# Mutating a minibinder against a Hymenobacter lipocalin-like protein

The starting design is a 72-residue minibinder that rests mainly on its second and third helices and the loop between them. Its target is a lipocalin-like domain-containing protein from Hymenobacter, possibly a single domain. All structures and binding outcomes here are computed, and none is measured.

Target sequence: MNKFSIALCSLLTTTLLLSSCETNKDKEDVKPATKTELLIDKDWMLSALTTSPARTIQGKQITNLFPYVDECTLDDVLHFAKPNVYQFGEGTTKCNANDEQTLTGTWALRSDETVLATQFPGYKENTYNVLDLDNNLLKLKTNRVINGVTYTETYTYTKQ

Starting design: NLFEELVAKMDNAELEELEKKLRRQLLVARAAGDFEAMGKLRKQIDSVKKQRRAQGDPNVNDQPEAAAAVFQ

Backbone model:
Amino acid sequence: MNKFSIALCSLLTTTLLLSSCETNKDKEDVKPATKTELLIDKDWMLSALTTSPARTIQGKQITNLFPYVDECTLDDVLHFAKPNVYQFGEGTTKCNANDEQTLTGTWALRSDETVLATQFPGYKENTYNVLDLDNNLLKLKTNRVINGVTYTETYTYTKQ
Amino acid sequence: NLFEELVAKMDNAELEELEKKLRRQLLVARAAGDFEAMGKLRKQIDSVKKQRRAQGDPNVNDQPEAAAAVFQ
């Protein structure tokens, strides 16, 4: 009884070790990208902008703000690099020839990578809820209070 | 308003420095996607440029600010 029980346990232990070592290596090599890895070393360009509730623009109730963004800002680029370098660039089109081409600041992902914070030196920090982030999409949300009304603004950036 | 009263008292060197500060603030607001703040800053920059022209500053840039009538 004891000799057979010991031998069976030894065979089961050996089998488990072999299965663990051989089957898990390929799965460990294919890990999902982290939010940090998805965010960094890309050029992000605005492709949609919405608000809730609607804004009144020229007597109309507007929820899609993207058509109303200045054309000269459409090639603006957000860039995030390790460890914490944030760059904002005007691209090939400036709204005014005297404007700086690039601003440099810092970024962080906080709250288990659900909040993006950005800051330029000497200015207050901005924070955004990360609604979606994958290889090609960055979707951010923030609130703005305008004349006592809170508007939720949703920004969609597409990788260039 | 109070901003325009302050601007009216500044000399050309002070006005030029104020315009530079406002333009940096405008670009920071633009990077944040704060189009409401952009609209306010553009109005302030226009007031400064108007005063610089009125005082005969040869260095004032006459280029209009980008149209931002969407956000009041």
């Amino acid at each position: 009884m004891n000799k057979f029980s010991i031998a069976l346990c030894s065979l089961l232990t050996t089998t488990l070790l072999l299965s663990s070592c051989e089957t898990n290596k390929d799965k460990e090599d294919v890990k999902p990208a982290t939010k940090t890895e998805l965010l960094i070393d890309k050029d992000w360009m605005l492709s949609a902008l919405t608000t809730s509730p609607a804004r009144t623009i020229q007597g109309k109730q507007i929820t899609n703000l993207f058509p109303y963004v200045d054309e000269c800002t459409l090639d603006d680029v957000l860039h995030f690099a390790k460890p914490n370098v944030y760059q904002f660039g005007e691209g090939t089109t400036k709204c005014n020839a005297n404007d700086e081409q690039t601003l440099t600041g810092t970024w962080a992902l906080r709250s288990d990578e659900t909040v993006l914070a950005t800051q330029f030196p000497g200015y207050k920090e901005n924070t955004y809820n990360v609604l979606d982030l994958d290889n090609n999409l960055l979707k951010l949300k923030t609130n703005r209070v305008i004349n006592g009304v809170t508007y939720t603004e949703t920004y969609t950036y597409t990788k260039q | 308003n109070l901003f325009e009263e302050l601007v009216a008292k500044m000399d050309n060197a002070e006005l030029e420095e104020l315009e530079k500060k406002l333009r940096r603030q405008l670009l920071v607001a633009r990077a944040a996607g704060d189009f409401e703040a952009m609209g306010k800053l553009r109005k302030q920059i226009d007031s400064v440029k108007k005063q610089r022209r009125a005082q005969g500053d040869p260095n004032v840039n006459d280029q209009p600010e980008a149209a931002a009538a969407v956000f009041q």

Helix 2 lies against the target's aromatic F88, F120 and Y123, with arginines reaching nearby acidic residues. Helix 3 meets the target's L49, R55 and D70, and the binder's tail touches L65 and Y68.

Each round is compared with the parent sequence, the best design so far. Mutated residues belong to the binder, and the partners they contact belong to the target.

## Round 1

Problem: R30 forms salt bridges with the target's D76 and E90, and F35 rests on L49. Does R30H/F35Y favour or disfavour predicted binding?

Solution: It strongly disfavours predicted binding, and no reliable pose emerges. Histidine is shorter than arginine and mostly neutral, so it probably cannot serve both acids, though the tyrosine may also contribute.

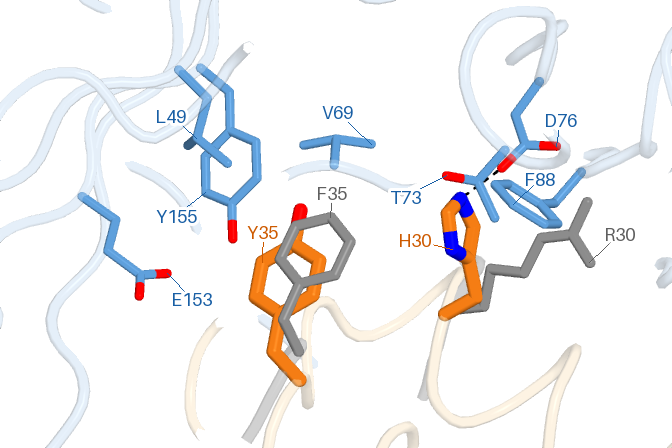
R30H/F35Y near the target's L49, D76 and F88, with old side chains gray, new ones orange and target residues blue. Throughout, dashed lines are the polar contacts of just the one model drawn; a bond that most other predictions lack is treated as absent in the text.

## Round 2

Problem: Besides its salt bridges, R30 packs against T73 and F88, while loop residue D34 pairs with R144. With R30S/D34A, would predicted binding get stronger?

Solution: No, it would weaken greatly, and the binder can no longer be placed with confidence. Two short, neutral side chains plausibly give up too much charge pairing.

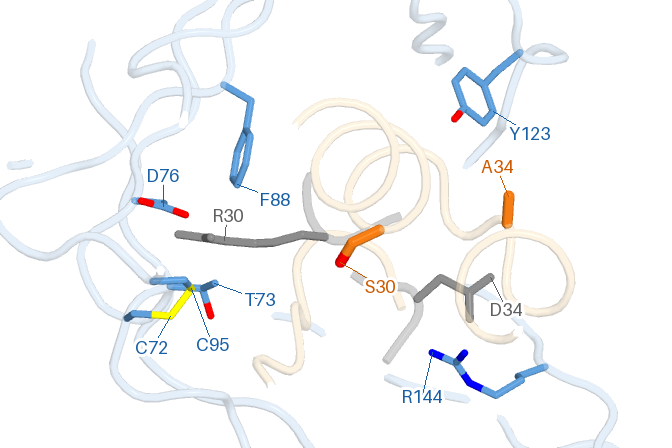
R30S/D34A with the target's T73, D76, F88 and R144.

## Round 3

Problem: R24 pairs with E100, and A31 sits against F88 and F120. Could R24N/A31Y give a tighter modelled hold?

Solution: No, the modelled hold is far looser, with no dependable pose. Tyrosine may crowd the two target rings, and asparagine cannot form a salt bridge. Either could be responsible.

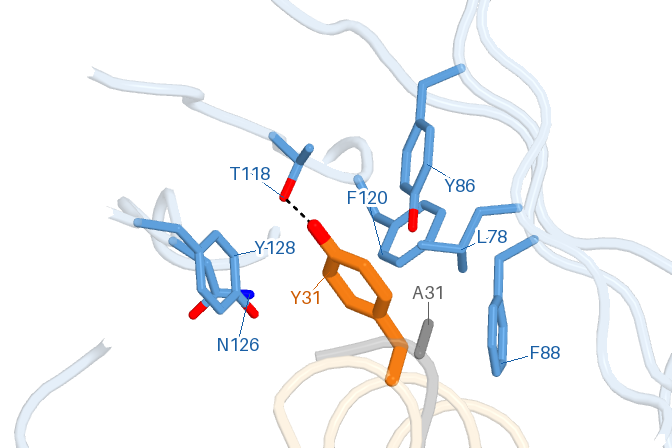
A31Y among the target's Y86, F88 and F120.

## Round 4

Problem: R23 pairs with D99, and the backbone of A32 hydrogen-bonds to Y128. How does R23L/A32F affect the computed favourability of binding?

Solution: It goes down. F32 keeps the backbone bond and adds packing on F120 and N126, but L23 only grazes D99. The extra packing apparently fails to repay the lost salt bridge.

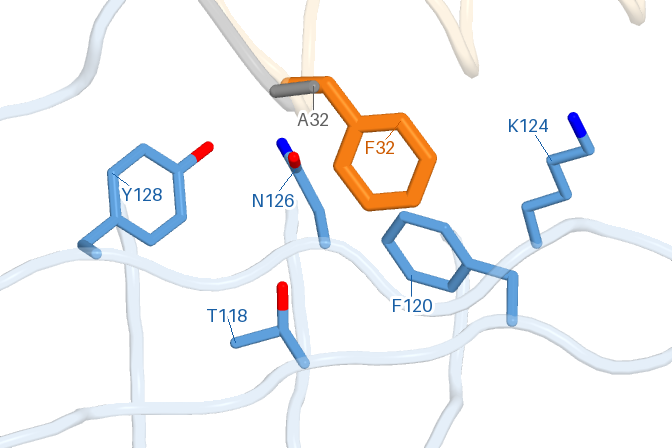
A32F beside the target's F120, N126 and Y128.

## Round 5

Problem: The backbone of G33 bonds to R144 and Y155, while E36 pairs with R55 and touches I146. What is predicted for binding with G33Y/E36W?

Solution: Binding probably stays level. Y33 lies against the target's L46, V69, Y155 and Y157, and W36 against I146 and N147. This new packing may offset the loss of the salt bridge and G33's hydrogen bonds. The parent sequence stays.

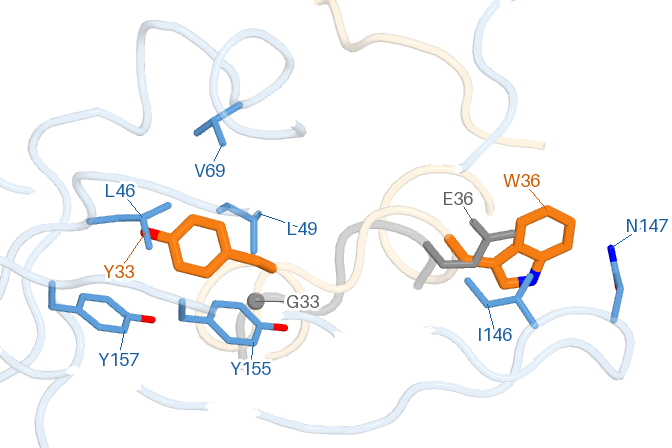
G33Y/E36W with the target's L46, I146, Y155 and Y157.

## Round 6

Problem: R42 pairs with D70, and F71 in the tail touches L65. Which way does predicted affinity move with R42K/F71W?

Solution: Upward, and this variant becomes the parent sequence. K42 preserves the salt bridge, while W71 covers Y68 as well as L65. The larger ring is a plausible source of the gain, although the two mutations are not separated.

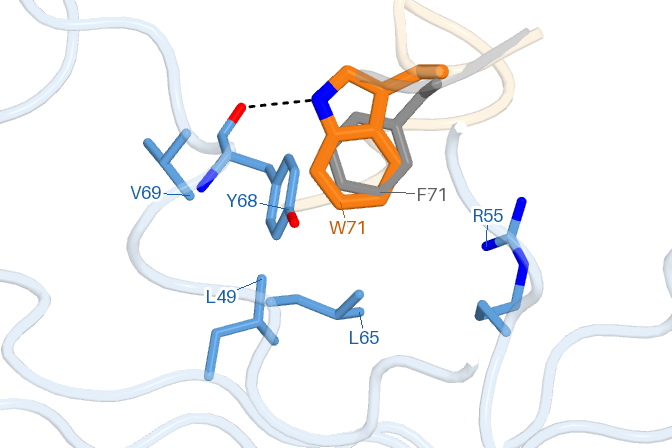
F71W near the target's L65 and Y68.

## Round 7

Problem: R30 pairs with D76 and E90, beside A31 on F88 and F120. Does R30Q/A31I favour or disfavour modelled binding?

Solution: It heavily disfavours modelled binding, leaving no trustworthy pose. Glutamine removes the positive charge, and branched isoleucine may fit poorly against the rings.

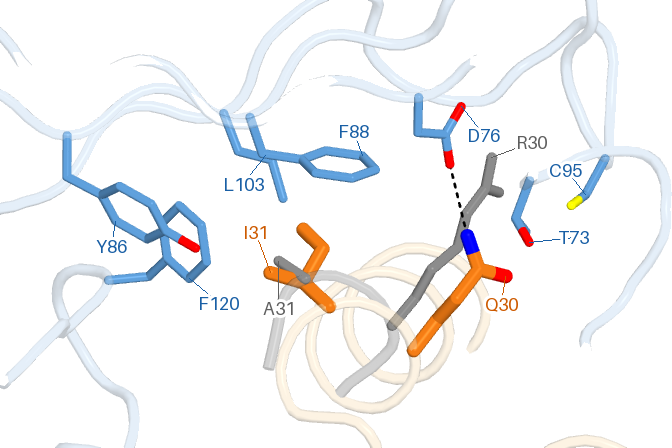
R30Q/A31I with the target's D76, F88 and F120.

## Round 8

Problem: A31 touches F88 and F120, whereas A67 has no lasting partner. Would A31Q/A67N strengthen predicted binding?

Solution: No, it would stay about the same, so neither mutation is kept. Q31 retains both ring contacts and hydrogen-bonds to Y86 and N126, while N67 remains unengaged. A larger residue can evidently fit at 31, but lost backbone bonds to Y128 and Y155 may cancel the benefit.

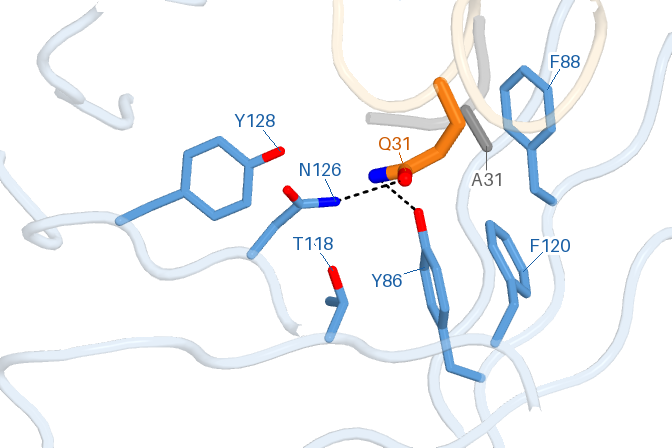
A31Q with the target's Y86, F88, F120 and N126.

## Round 9

Problem: F35 now rests on the target's L49 and V69, and the binder's A69 makes no steady contact. Could F35L/A69V tighten the predicted hold?

Solution: Yes, a tighter hold is predicted, and both mutations are carried forward. L35 adds L65 to its partners, and the binder's new V69 packs on I57 and Y68. Its W71 shifts from Y68 to R55 and I57. Together they probably cover this largely hydrophobic patch more fully.

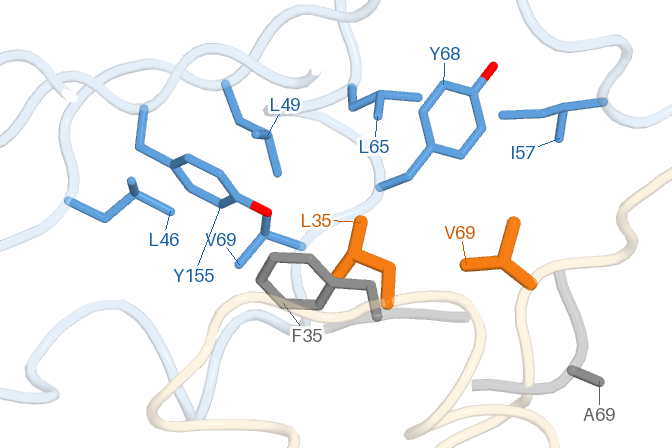
F35L/A69V among the target's L49, I57, L65 and Y68.

## Round 10

Problem: L27 packs against E90, E100 and L103, and E36 pairs with R55. How does L27M/E36I affect the computed favourability of binding?

Solution: It drops sharply. M27 adds contacts with F88 and T102, while I36 keeps I146 but loses R55. The missing salt bridge may matter, yet round 5 tolerates that loss, so the contacts do not explain a fall this large.

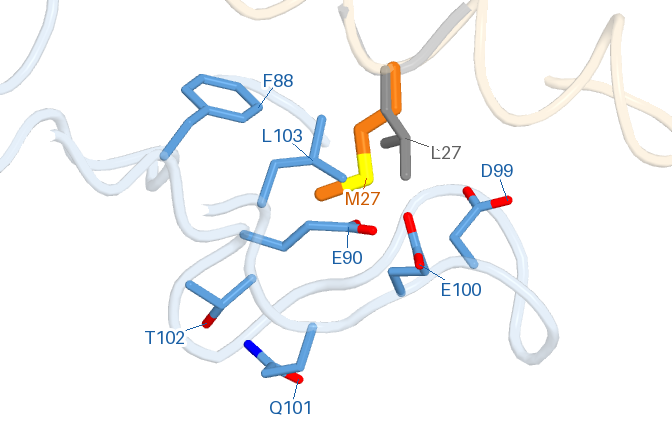
L27M with the target's F88, E90, T102 and L103.

## Round 11

Problem: D34 packs and pairs with R144, and A67 just brushes D70. What happens to modelled binding with D34G/A67G?

Solution: Binding probably deteriorates. G34 scarcely reaches R144, G67 stays marginal, and the binder's L35 loses the target's L49 and V69. Removing the salt bridge and adding flexibility may unsettle the loop leading into helix 3.

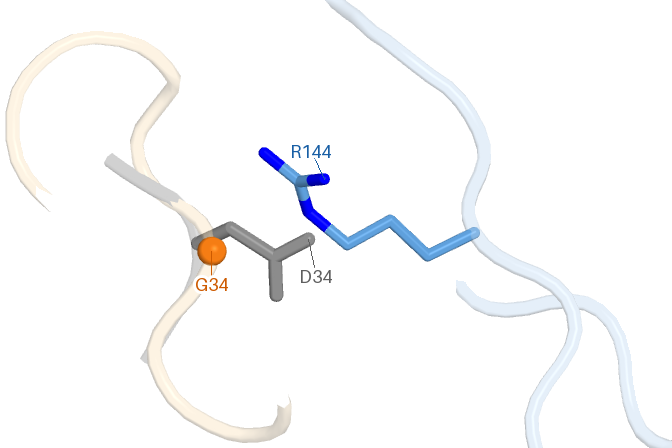
D34G beside the target's R144.

## Round 12

Problem: The backbone of G33 bonds to Y155, and L35 nestles among the target's L49, L65 and V69. Which way does predicted affinity move with G33F/L35M?

Solution: Downward. F33 packs on the target's L46, V69 and Y155, while M35 trades all three of leucine's partners for Y68. Since round 5 tolerates a ring at 33, the displaced packing at 35 is the likelier cost.

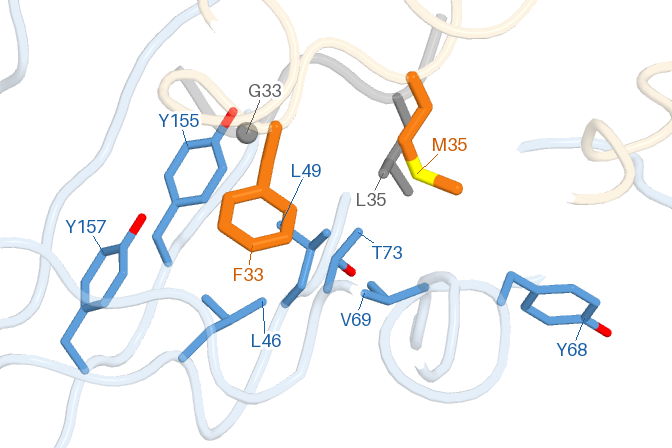
G33F/L35M with the target's L46, L49, Y68 and Y155.

## Round 13

Problem: M38 lightly touches D70, and A66 packs against it. Does M38Q/A66P favour or disfavour predicted binding?

Solution: It favours predicted binding, giving a new parent sequence. Q38 and P66 contact D70 much as their predecessors do, so direct contacts offer little explanation. Proline may stiffen the tail. Elsewhere, the binder's L27 gains F88 and its Q63 bonds to the backbone of C95.

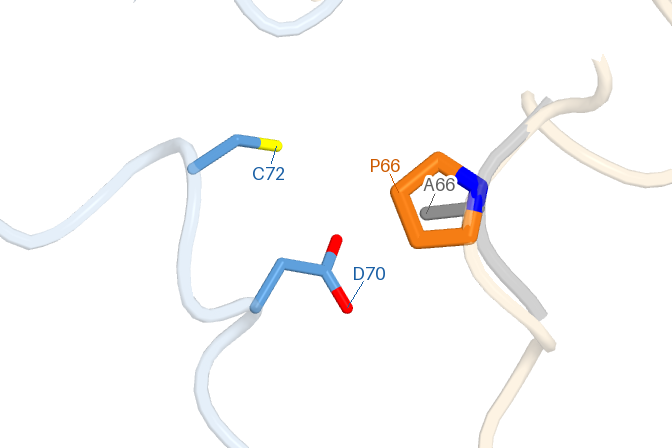
A66P next to the target's D70 and C72.

## Round 14

Problem: N61 hydrogen-bonds to N96, and W71 lies on R55, I57 and L65. Would N61S/W71F make predicted binding stronger?

Solution: No, it would be about the same, and the parent sequence stands. S61 loses the hydrogen bond, but F71 keeps all three partners. Either ring seems sufficient in this arrangement of the tail.

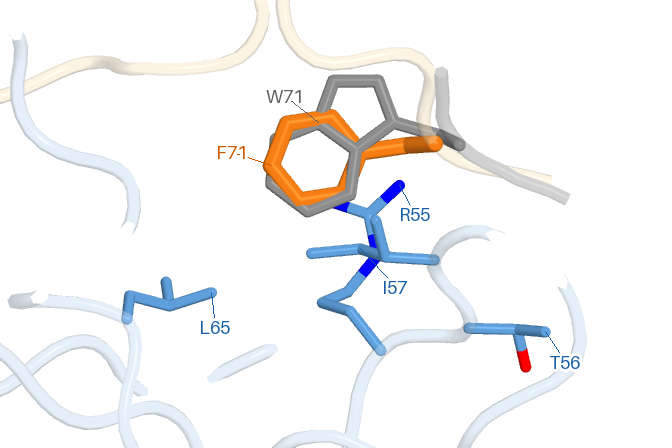
W71F against the target's R55, I57 and L65.

## Round 15

Problem: R30 pairs with D76 and E90, and E36 with R55. Could R30Q/E36P give a tighter modelled hold?

Solution: No, the modelled hold is looser. Q30 keeps T73 and F88 and hydrogen-bonds to D70, while P36 packs on R144 and I146. These neutral contacts probably cannot replace the salt bridges lost at both positions.

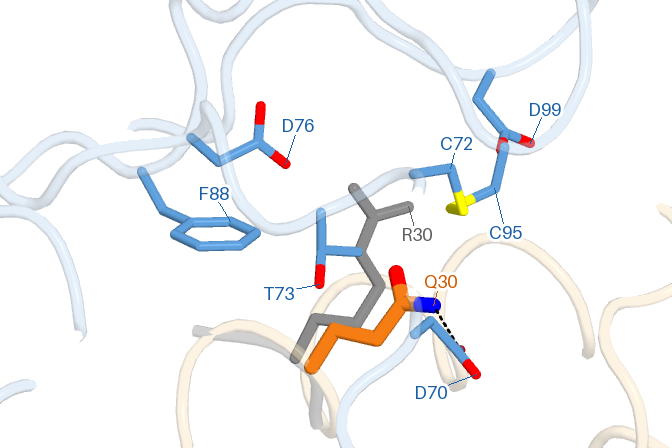
R30Q with the target's D70, T73, D76 and F88.

## Round 16

Problem: R30 faces D76 and E90, while Q72 packs on T56 and shares a backbone hydrogen bond with it. How does R30E/Q72E affect the computed favourability of binding?

Solution: It goes down. E72 keeps T56 and adds Q58 and a bond to the backbone of G59. E30, however, sits near the negative D70 and D76, so repulsion replacing attraction is the likely cause.

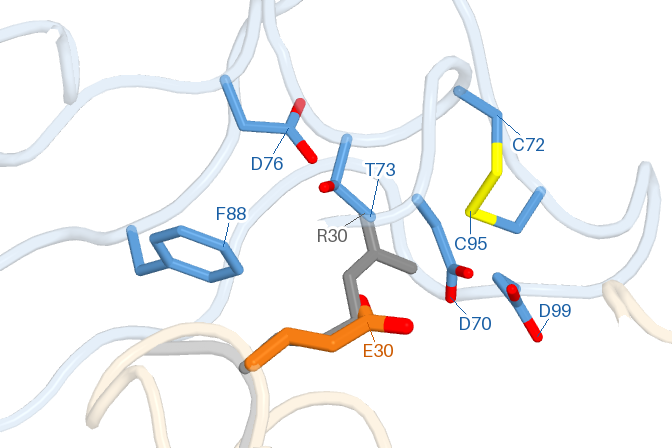
R30E near the target's D70, D76 and F88.

## Round 17

Problem: R30 pairs with D76 and E90, and both it and A31 touch F88. What is predicted for binding with R30E/A31S?

Solution: Binding probably deteriorates severely, and no convincing pose is found. E30 still docks in round 16, which suggests that polar serine against the rings compounds the charge reversal.

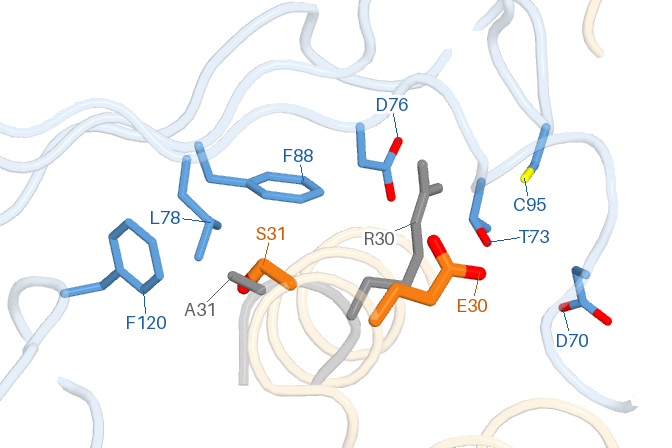
R30E/A31S laid onto the earlier design's pose, with the target's D70, D76, F88 and F120.

## Round 18

Problem: L27 packs on F88, E90, D99, E100 and L103, and E36 pairs with R55. Which way does predicted affinity move with L27K/E36D?

Solution: It stays put, so neither mutation is kept. K27 retains F88 and L103 and pairs with E90, while the binder's R30 switches from D76 and E90 to D70. D36 keeps R55 but approaches the like-charged E153. The exchanges appear to balance.

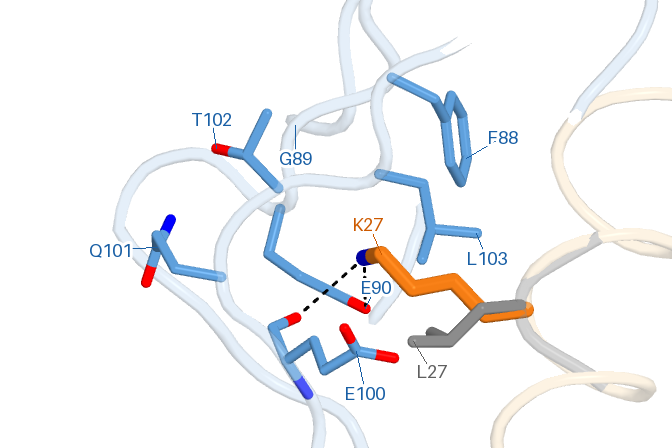
L27K with the target's F88, E90, E100 and L103.

## Round 19

Problem: L27 rests on F88, L103 and the neighbouring acids, and N61 bonds to N96. Does L27V/N61L favour or disfavour predicted binding?

Solution: It does neither, leaving the parent sequence in place. V27 keeps F88, D99 and L103, L61 loses the hydrogen bond, and the binder's R30 again turns to D70. Retaining the hydrophobic contacts at 27 may be enough here.

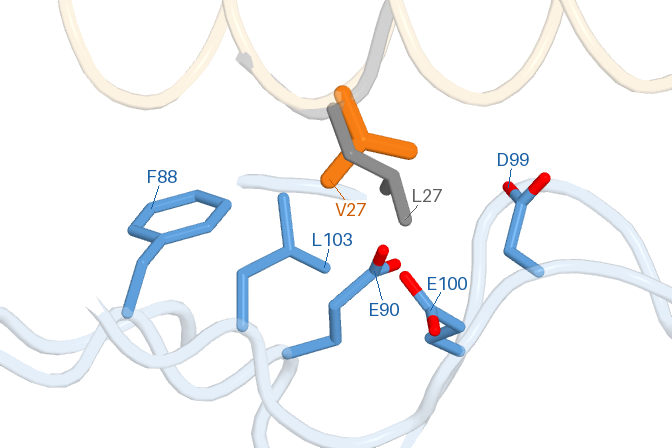
L27V with the target's F88, D99 and L103.

## The final design and what the target wants

The best design comes from round 13 and carries F35L/M38Q/R42K/A66P/A69V/F71W. It is predicted to bind far better than the start, with a confidently modelled interface.

Final sequence: NLFEELVAKMDNAELEELEKKLRRQLLVARAAGDLEAQGKLKKQIDSVKKQRRAQGDPNVNDQPEPAAVVWQ

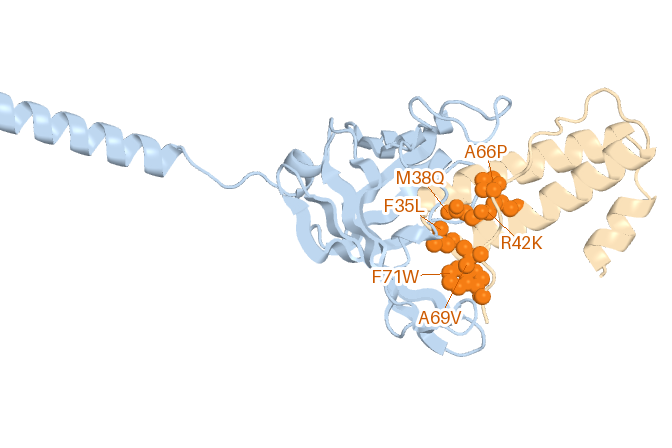
The final complex, with the target pale blue, the binder pale orange and side chains that differ from the start as orange spheres.

The predictions favour positive binder residues facing the target's acids: R23 at D99, R24 at E100, K42 at D70 and especially R30 at D76 and E90. Every variant replacing R30 fares worse, though each carries a second mutation. The binder's D34 suits R144, and an acid at 36 suits R55 without being indispensable.

Against the target's F88 and F120, the predictions favour alanine at 31 and tolerate glutamine. Position 27 accepts leucine, valine or lysine lying on F88 and L103. The binder's backbone at 32 and 33 supplies hydrogen bonds to Y128, R144 and Y155.

The predicted gains come with leucine at 35, valine at 69 and an aromatic ring at 71, covering the target's L49, I57, L65 and Y68, and with the Q38 and P66 pair near D70. The predictions argue against neutral or acidic residues at 30 and against stripping the charge from 23 or 34. They also urge caution with tyrosine, isoleucine or serine at 31, and with extra packing that comes at the price of established interactions.